Q: The target is the ribonuclease P protein component from Halanaerobiales: MDNKDESFPKSERLTKTHQFQQVYNHGYSIANNLIVMYMLKKKQKQRRIGFSVSKKIGNAVVRNRIKRILKEIYRRNKNKLITNIDLVLIGRKRISDSSYQEIKRAVFDLFEQAKII

The starting binder is a nanobody, numbered sequentially along its chain: EVQLVESGGGLVQPGGSLRLSCAASGFTISSSDMSWVRQAPGKGLEWIGRINSKGSINYNPSLKSLVTISRDNSKNTLYLQMNSLRAEDTATYYCAKIKIIQIGDDEVEIETYWGQGTTVTVSS

Backbone model:
């Protein structure tokens, strides 16, 4: 029997500015029209992920809706990802016009392209 | 060093009220955008609301009638007043500092400096 862990504990979060900067400065990025993903391979098998949105997306309600959607997509699917990596998912301006399913497809397209799934 | 410490959680009966506190050190809360977020057992993070440096507040529409965000700049403390509490409001409650960083030509928001949270249990 598989136990699916869909939590998002603090140990899986990028929580400090310097952690985000390490991923941006030393990692690789790929993108589509909805999302930019930064990736930093590492030796430790403790994946951390951060979520950001462009200020161009809209007001605080819209930006927080998009962050919530990205977090949910990650939470529900994190067991499919490799663990020796830090990630940042960034919602681009056009993401605000997109449904949950369109955003999920855009995220998975990047995961597949990066071969981390 | 930036630190956020949440407090004021505990056991409360349905229909009751609580005020949570978020004490900040290492920065001035009136100069920052701050948010409250919660996580119910087995659920994802749910945004509650945000106060910007000018004092303007936005709430998650689904929670707007239940919560009030305020701050006391002299105590460098952010508050979350919760009223008419229900069992589904059982969660760990966190405050976070919002920071803007530059990526290329774009400015993006990140939530940083999460505390350990304070647990609210709504139960008979």
């Amino acid at each position: 029997m598989d136990n699916k862990d869909e939590s998002f504990p603090k140990s899986e979060r990028l929580t400090k500015t310097h952690q985000f900067q390490q991923v941006y400065n030393h990692g690789y990025s790929i993108a589509n029209n909805l999302i930019v993903m930064y990736m930093l391979k590492k030796k430790q098998k403790q994946r951390r992920i951060g979520f950001s949105v462009s200020k161009k997306i809209g007001n605080a309600v819209v930006r927080n809706r998009i962050k919530r959607i990205l977090k949910e997509i990650y939470r529900r699917n994190k067991n499919k990802l490799i663990t020796n990596i830090d990630l940042v998912l960034i919602g681009r301006k056009r993401i605000s016009d997109s449904s949950y399913q369109e955003i999920k497809r855009a995220v998975f397209d990047l995961f597949e392209q990066a071969k981390i799934i | 060093e930036v630190q956020l410490v949440e407090s004021g959680g505990g056991l409360v009966q349905p229909g009751g009220s609580l005020r949570l506190s978020c004490a900040a050190s290492g920065f001035t809360i009136s100069s920052s955008d701050m948010s409250w977020v919660r996580q119910a057992p087995g659920k994802g993070l749910e945004w509650i609301g945000r106060i910007n440096s000018k004092g303007s507040i936005n709430y998650n529409p689904s929670l707007k009638s239940l919560v009030t965000i305020s701050r006391d700049n002299s105590k460098n403390t952010l508050y979350l007043q919760m009223n008419s509490l229900r069992a589904e409001d059982t969660a760990t409650y966190y405050c976070a500092k919002i920071k803007i960083i530059q990526i290329g030509d774009d400015e993006v928001e990140i939530e940083t400096y999460w505390g350990q949270g304070t647990t609210v249990t709504v139960s008979s």

A: All structures and binding outcomes here are predictions, with no measurements behind them.

Q: The first variant puts lysine in place of Arg50, a CDR2 residue near the target's like-charged Arg63. Is binding up, down or flat?

A: Down, by prediction. The variant has no reliable pose, so its contacts cannot explain why. Lysine keeps the positive charge, so it would probably not relieve any repulsion. The starting design remains the template.

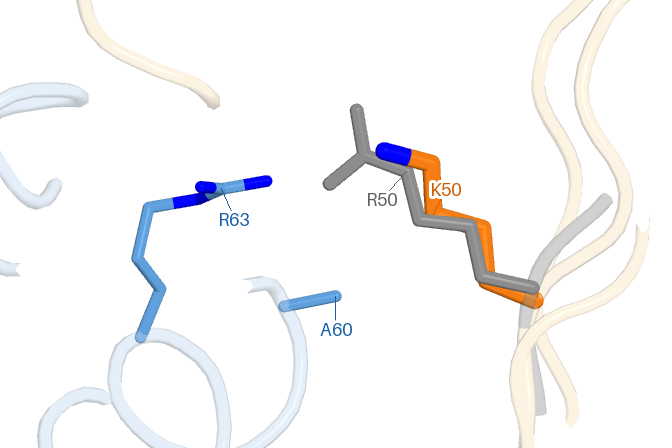
Lysine in place of Arg50 near target Ala60 and Arg63, with the old side chain gray, the new one orange and target residues blue. The close-ups each come from a single predicted structure, whose polar contacts are dashed; some don't hold up in repeat predictions, and the text doesn't count them.

Q: Suppose serine goes in place of Glu111 in CDR3, which forms a salt bridge with target Lys71. What happens to binding?

A: Predicted binding decreases, and the binder cannot be placed with confidence. Serine is short and neutral, so losing the charge pair is a plausible cause.

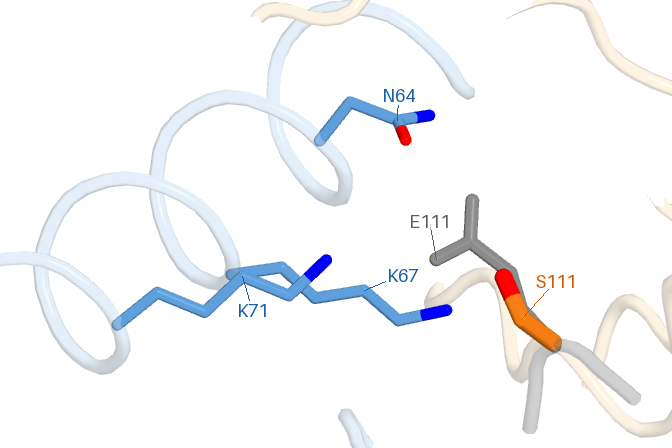
Serine in place of Glu111, overlaid on the template's pose, with target Asn64, Lys67 and Lys71.

Q: CDR3's Thr112 only grazes target Thr15, Lys16 and Thr17. What would you expect from aspartate in its place?

A: Expect weaker binding, likely. No dependable pose emerges, and such faint original contacts do not explain the loss.

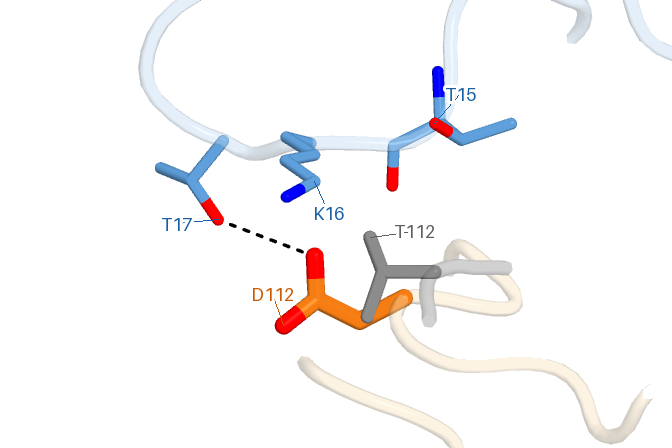
Aspartate in place of Thr112, with target Thr15, Lys16 and Thr17.

Q: In CDR3, Glu107 and Tyr113 make backbone-to-backbone hydrogen bonds with target Lys55 and Thr15, respectively. Does a variant with serine in place of Glu107 and methionine in place of Tyr113 outperform the template?

A: No, it is predicted to underperform, with an uncertain pose. Side chains may help hold the backbone in position for those bonds, but neither mutation can be blamed individually.

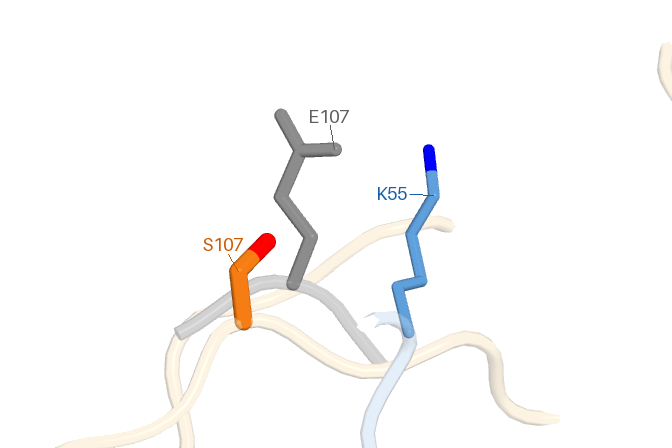
Serine in place of Glu107, with target Lys55.

Q: CDR2's Ile57 has no consistent target contact, while CDR3's Ile110 rests against target Phe20. Which way do threonine in place of Ile57 and glutamate in place of Ile110 push binding?

A: Downward, in the prediction, leaving no settled pose. Burying a charge against an aromatic ring is probably costly, although the threonine could also contribute.

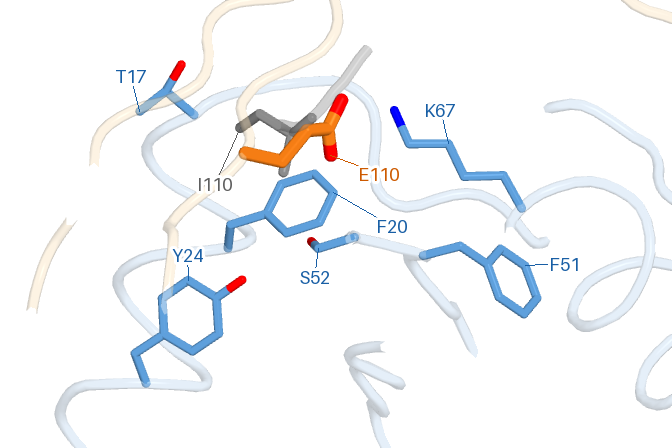
Glutamate in place of Ile110, overlaid on the template's pose, with target residues including Thr17, Phe20 and Ser52.

Q: Is there any binding benefit from tyrosine in place of Asp106, the CDR3 residue that hydrogen-bonds to target Ser54?

A: None. It is a predicted liability, and the binder's placement becomes unclear. A bulky ring may be unable to reproduce aspartate's short polar contact, and it removes a negative charge near several basic target residues.

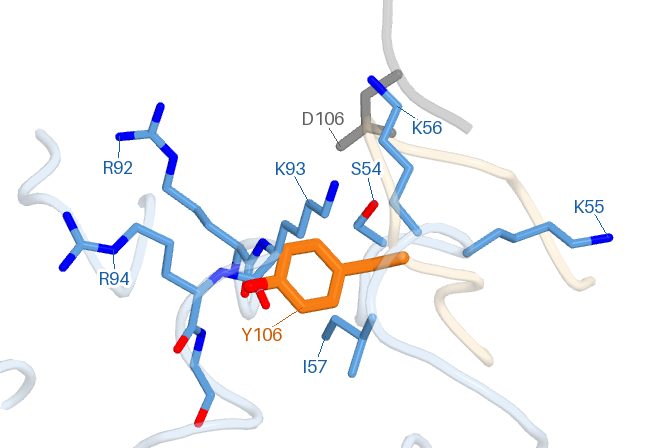
Tyrosine in place of Asp106, overlaid on the template's pose, with target residues including Ser54, Lys55 and Lys56.

Q: CDR2's Asn58 lies against target Ala60. With isoleucine in place of Asn58, is binding up, down or flat?

A: Up, by a large predicted margin, and this variant becomes the template. Ile58 itself makes no consistent target contact, but the pose shifts. Binder Asp33 gains a salt bridge with target Lys55, and framework residues Val37 and Leu45 settle against target Val61.

Binder Arg50 no longer sits near target Arg63, while binder Trp47 and Pro61 lose their packing with target Asn64 and Val61, respectively. The gain probably comes from this reseating, though the contacts do not show how isoleucine brings it about.

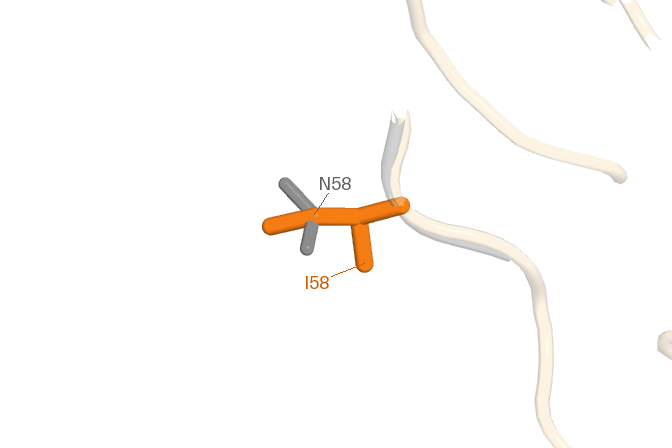
Isoleucine in place of Asn58, with the earlier binder overlaid on the variant's pose and no target residue near enough to draw.

Q: In this template, Arg50 has no stable target contact, and CDR3's Lys99 just brushes target Thr15, Lys16 and Thr17. What happens with lysine in place of Arg50 and glutamate in place of Lys99?

A: Predicted binding increases, and both mutations join Ile58 in the template. Glu99 hydrogen-bonds to target Thr17, which binder Ile110 now also lies against. Lys50 sits near target Lys55, a pairing of like charges.

Glutamate may suit this basic target better than lysine does. Still, it is not tested alone, and the earlier loss with Lys50 comes from a different template, so the credit belongs to the pair.

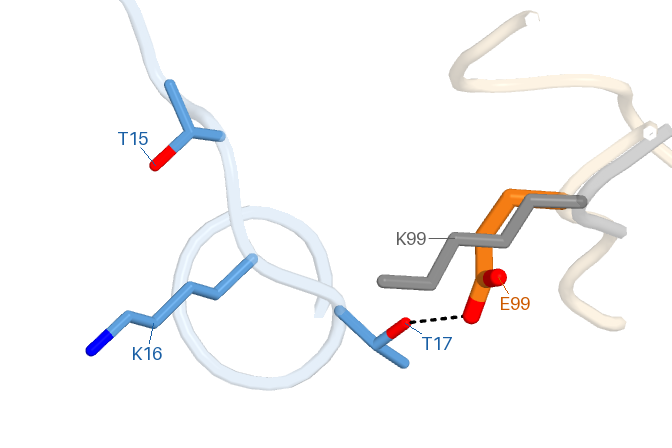
Glutamate in place of Lys99, with target Thr15, Lys16 and Thr17.

Q: The backbone of CDR3's Gly104 hydrogen-bonds to target Tyr24. Does proline in place of Gly104 outperform the template?

A: No, it underperforms in the prediction. The binder takes a different pose, in which Pro104 has no lasting target contact. Proline restricts the backbone and lacks an amide hydrogen, so it may disfavor the loop shape that glycine allows.

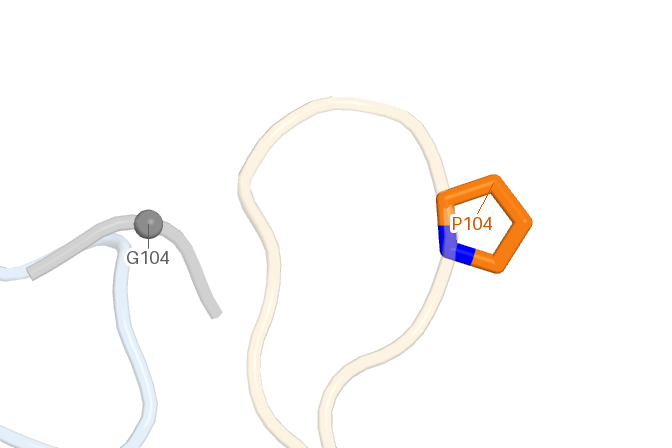
Proline in place of Gly104, with the template overlaid on the variant's pose and no target residue near enough to draw.

Q: And methionine in place of Gly104, at that same backbone bond to target Tyr24? In which direction does it push binding?

A: Downward, as modelled. The pose again differs, and Met104 finds no regular partner on the target. Since a flexible side chain also loses, glycine's small size or backbone freedom may be what matters.

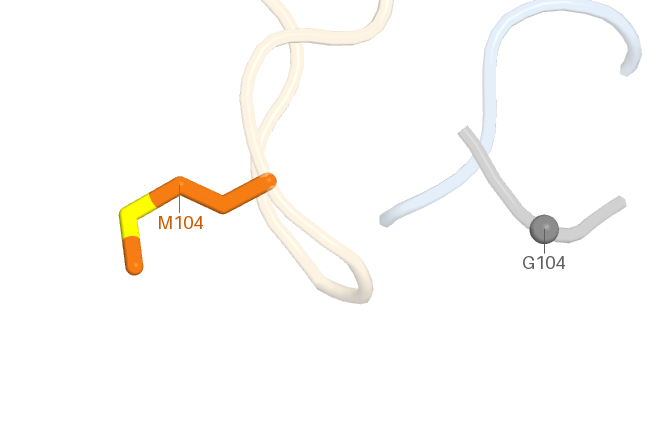
Methionine in place of Gly104, with the template overlaid on the variant's pose and no target residue near enough to draw.

Q: Binder Glu107 now meets target Lys55 through a backbone hydrogen bond, packing and a salt bridge. Any benefit from tyrosine in place of Glu107?

A: None. It is a severe predicted liability, with no trustworthy pose. Tyrosine could in principle keep the backbone bond, but it cannot form the salt bridge, which suggests that the charge matters.

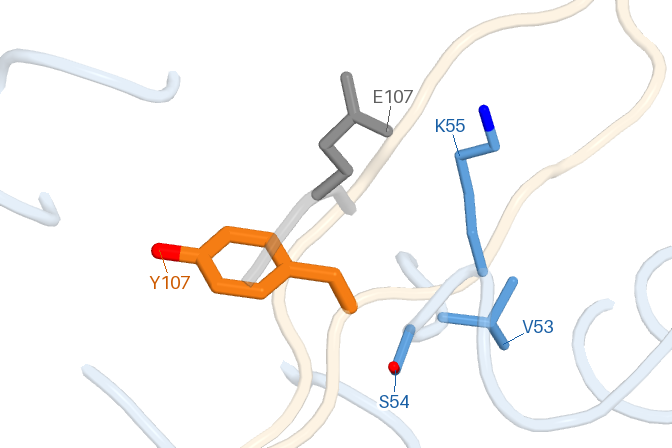
Tyrosine in place of Glu107, overlaid on the template's pose, with target Val53, Ser54 and Lys55.

Q: CDR1's Asp33 forms a salt bridge with target Lys55, and binder Ile110 nestles against target Thr17, Phe20 and Ser52. Up, down or flat with phenylalanine in place of Asp33 and valine in place of Ile110?

A: Far down, by prediction, and the pose is unresolved. One mutation removes a charge pair and the other shortens a packing side chain. Either or both could be responsible.

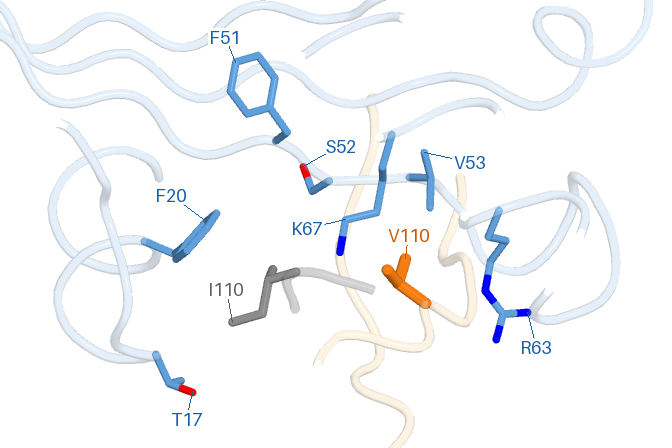
Valine in place of Ile110, overlaid on the template's pose, with target residues including Thr17, Phe20 and Ser52.

Q: CDR3's Glu109 pairs backbones with target Val53, lies against Val53 and Arg63, and forms salt bridges with Arg63 and Lys67. Binder Glu111 now only skims that lysine. What happens with phenylalanine in place of Glu109 and valine in place of Glu111?

A: Computed binding decreases sharply, and no convincing pose remains. Two acids facing a basic surface become hydrophobic. Glu109 has more contacts to lose, but this variant does not separate the two effects.

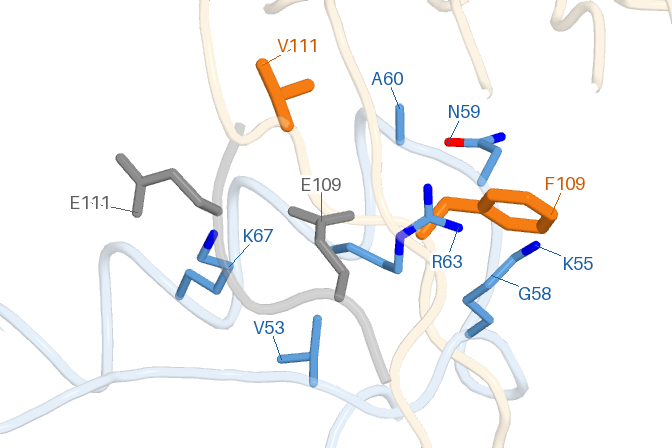
Phenylalanine in place of Glu109 and valine in place of Glu111, overlaid on the template's pose, with target residues including Val53, Arg63 and Lys67.

Q: What would you expect from threonine in place of Glu107, given that glutamate's backbone bond, packing and salt bridge with target Lys55?

A: Expect much weaker binding. The modelled pose changes, leaving Thr107 in only glancing contact with target Thr15 and Lys67. Small and large neutral replacements both fare badly, again pointing toward the lost charge.

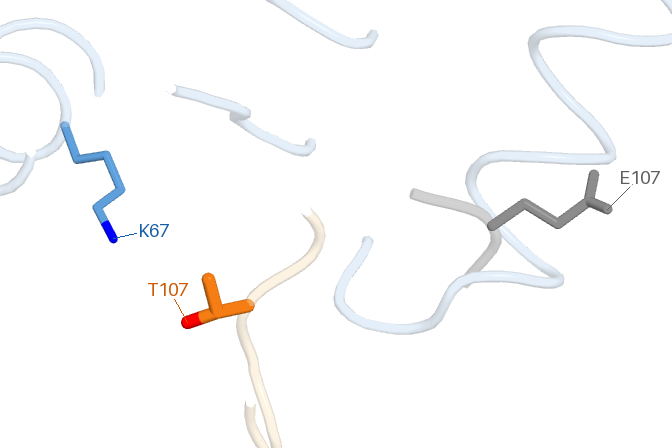
Threonine in place of Glu107, with target Lys67 and the template overlaid on the variant's pose.

Q: Take asparagine in place of Glu107, the partner of target Lys55, with leucine in place of Ile110, which contacts target Thr17, Phe20 and Ser52. Does that outperform the template?

A: No, it is predicted to fall far short. In a different pose, Asn107 hydrogen-bonds to target Lys67, while Leu110 leans on target Tyr38 and Ile90 and makes a backbone hydrogen bond to target Ser52. These contacts apparently do not make up for the original ones. The result fits the other losses of Glu107, though leucine's different branching may contribute.

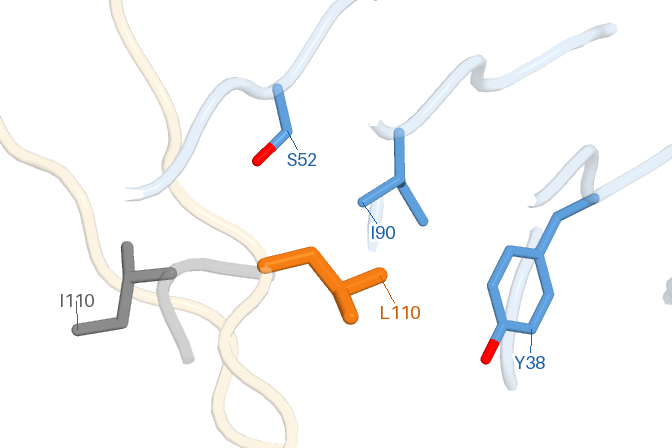
Leucine in place of Ile110, with target Tyr38, Ser52 and Ile90 and the template overlaid on the variant's pose.

Q: Which way does binding move with phenylalanine in place of Gly104, whose backbone bonds to target Tyr24?

A: Steeply downward, in the prediction. That hydrogen bond is gone, and Phe104 scarcely reaches target Tyr38. As with proline and methionine, the loop probably has trouble accommodating a side chain here.

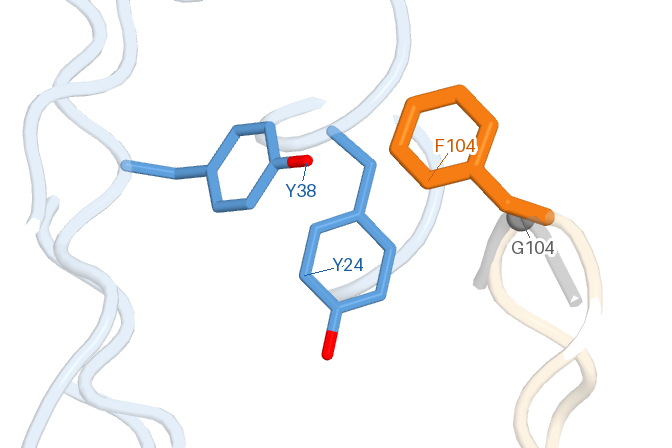
Phenylalanine in place of Gly104, with target Tyr24 and Tyr38.

Q: Which design is best overall?

A: The one with isoleucine in place of Asn58, lysine in place of Arg50 and glutamate in place of Lys99. It is predicted to bind far better than the start, with a confidently modelled interface: EVQLVESGGGLVQPGGSLRLSCAASGFTISSSDMSWVRQAPGKGLEWIGKINSKGSIIYNPSLKSLVTISRDNSKNTLYLQMNSLRAEDTATYYCAKIEIIQIGDDEVEIETYWGQGTTVTVSS

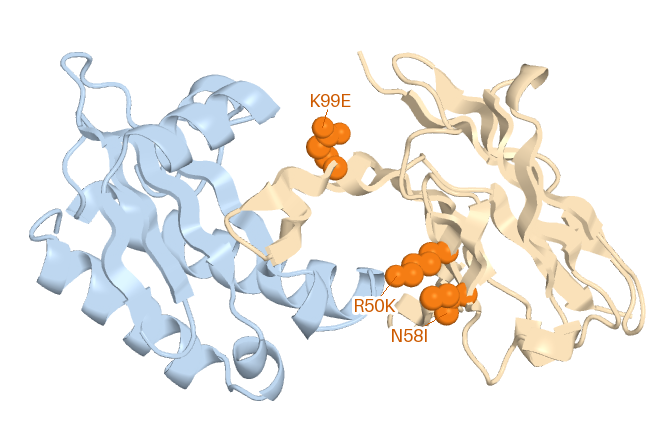
The whole final complex, with the target pale blue, the binder pale orange and the side chains that differ from the start as orange spheres.

Q: What does this target want from a binder?

A: The predictions favor an acidic CDR3 that pairs its backbone with target Val53 and Lys55. Binder Glu107 and CDR1's Asp33 form salt bridges with target Lys55, and binder Glu109 with target Arg63 and Lys67. Binder Asp106 and Glu99 hydrogen-bond to target Ser54 and Thr17, respectively. Among these acids, the evidence is clearest for Glu107.

Hydrophobic side chains fill in around the charges: binder Ile110 on target Phe20, Ile103 on target Tyr24, Val108 on target Val53 and Ile90, and framework Val37, Leu45 and Trp47 around target Val61. Most of these rest on modelled contacts alone. Isoleucine at binder position 58 is also favored, apparently through the overall pose.

The predictions argue against neutralizing the interface acids or giving binder position 104 a side chain. They also favor keeping Ile110, although each of its replacements comes with a second mutation.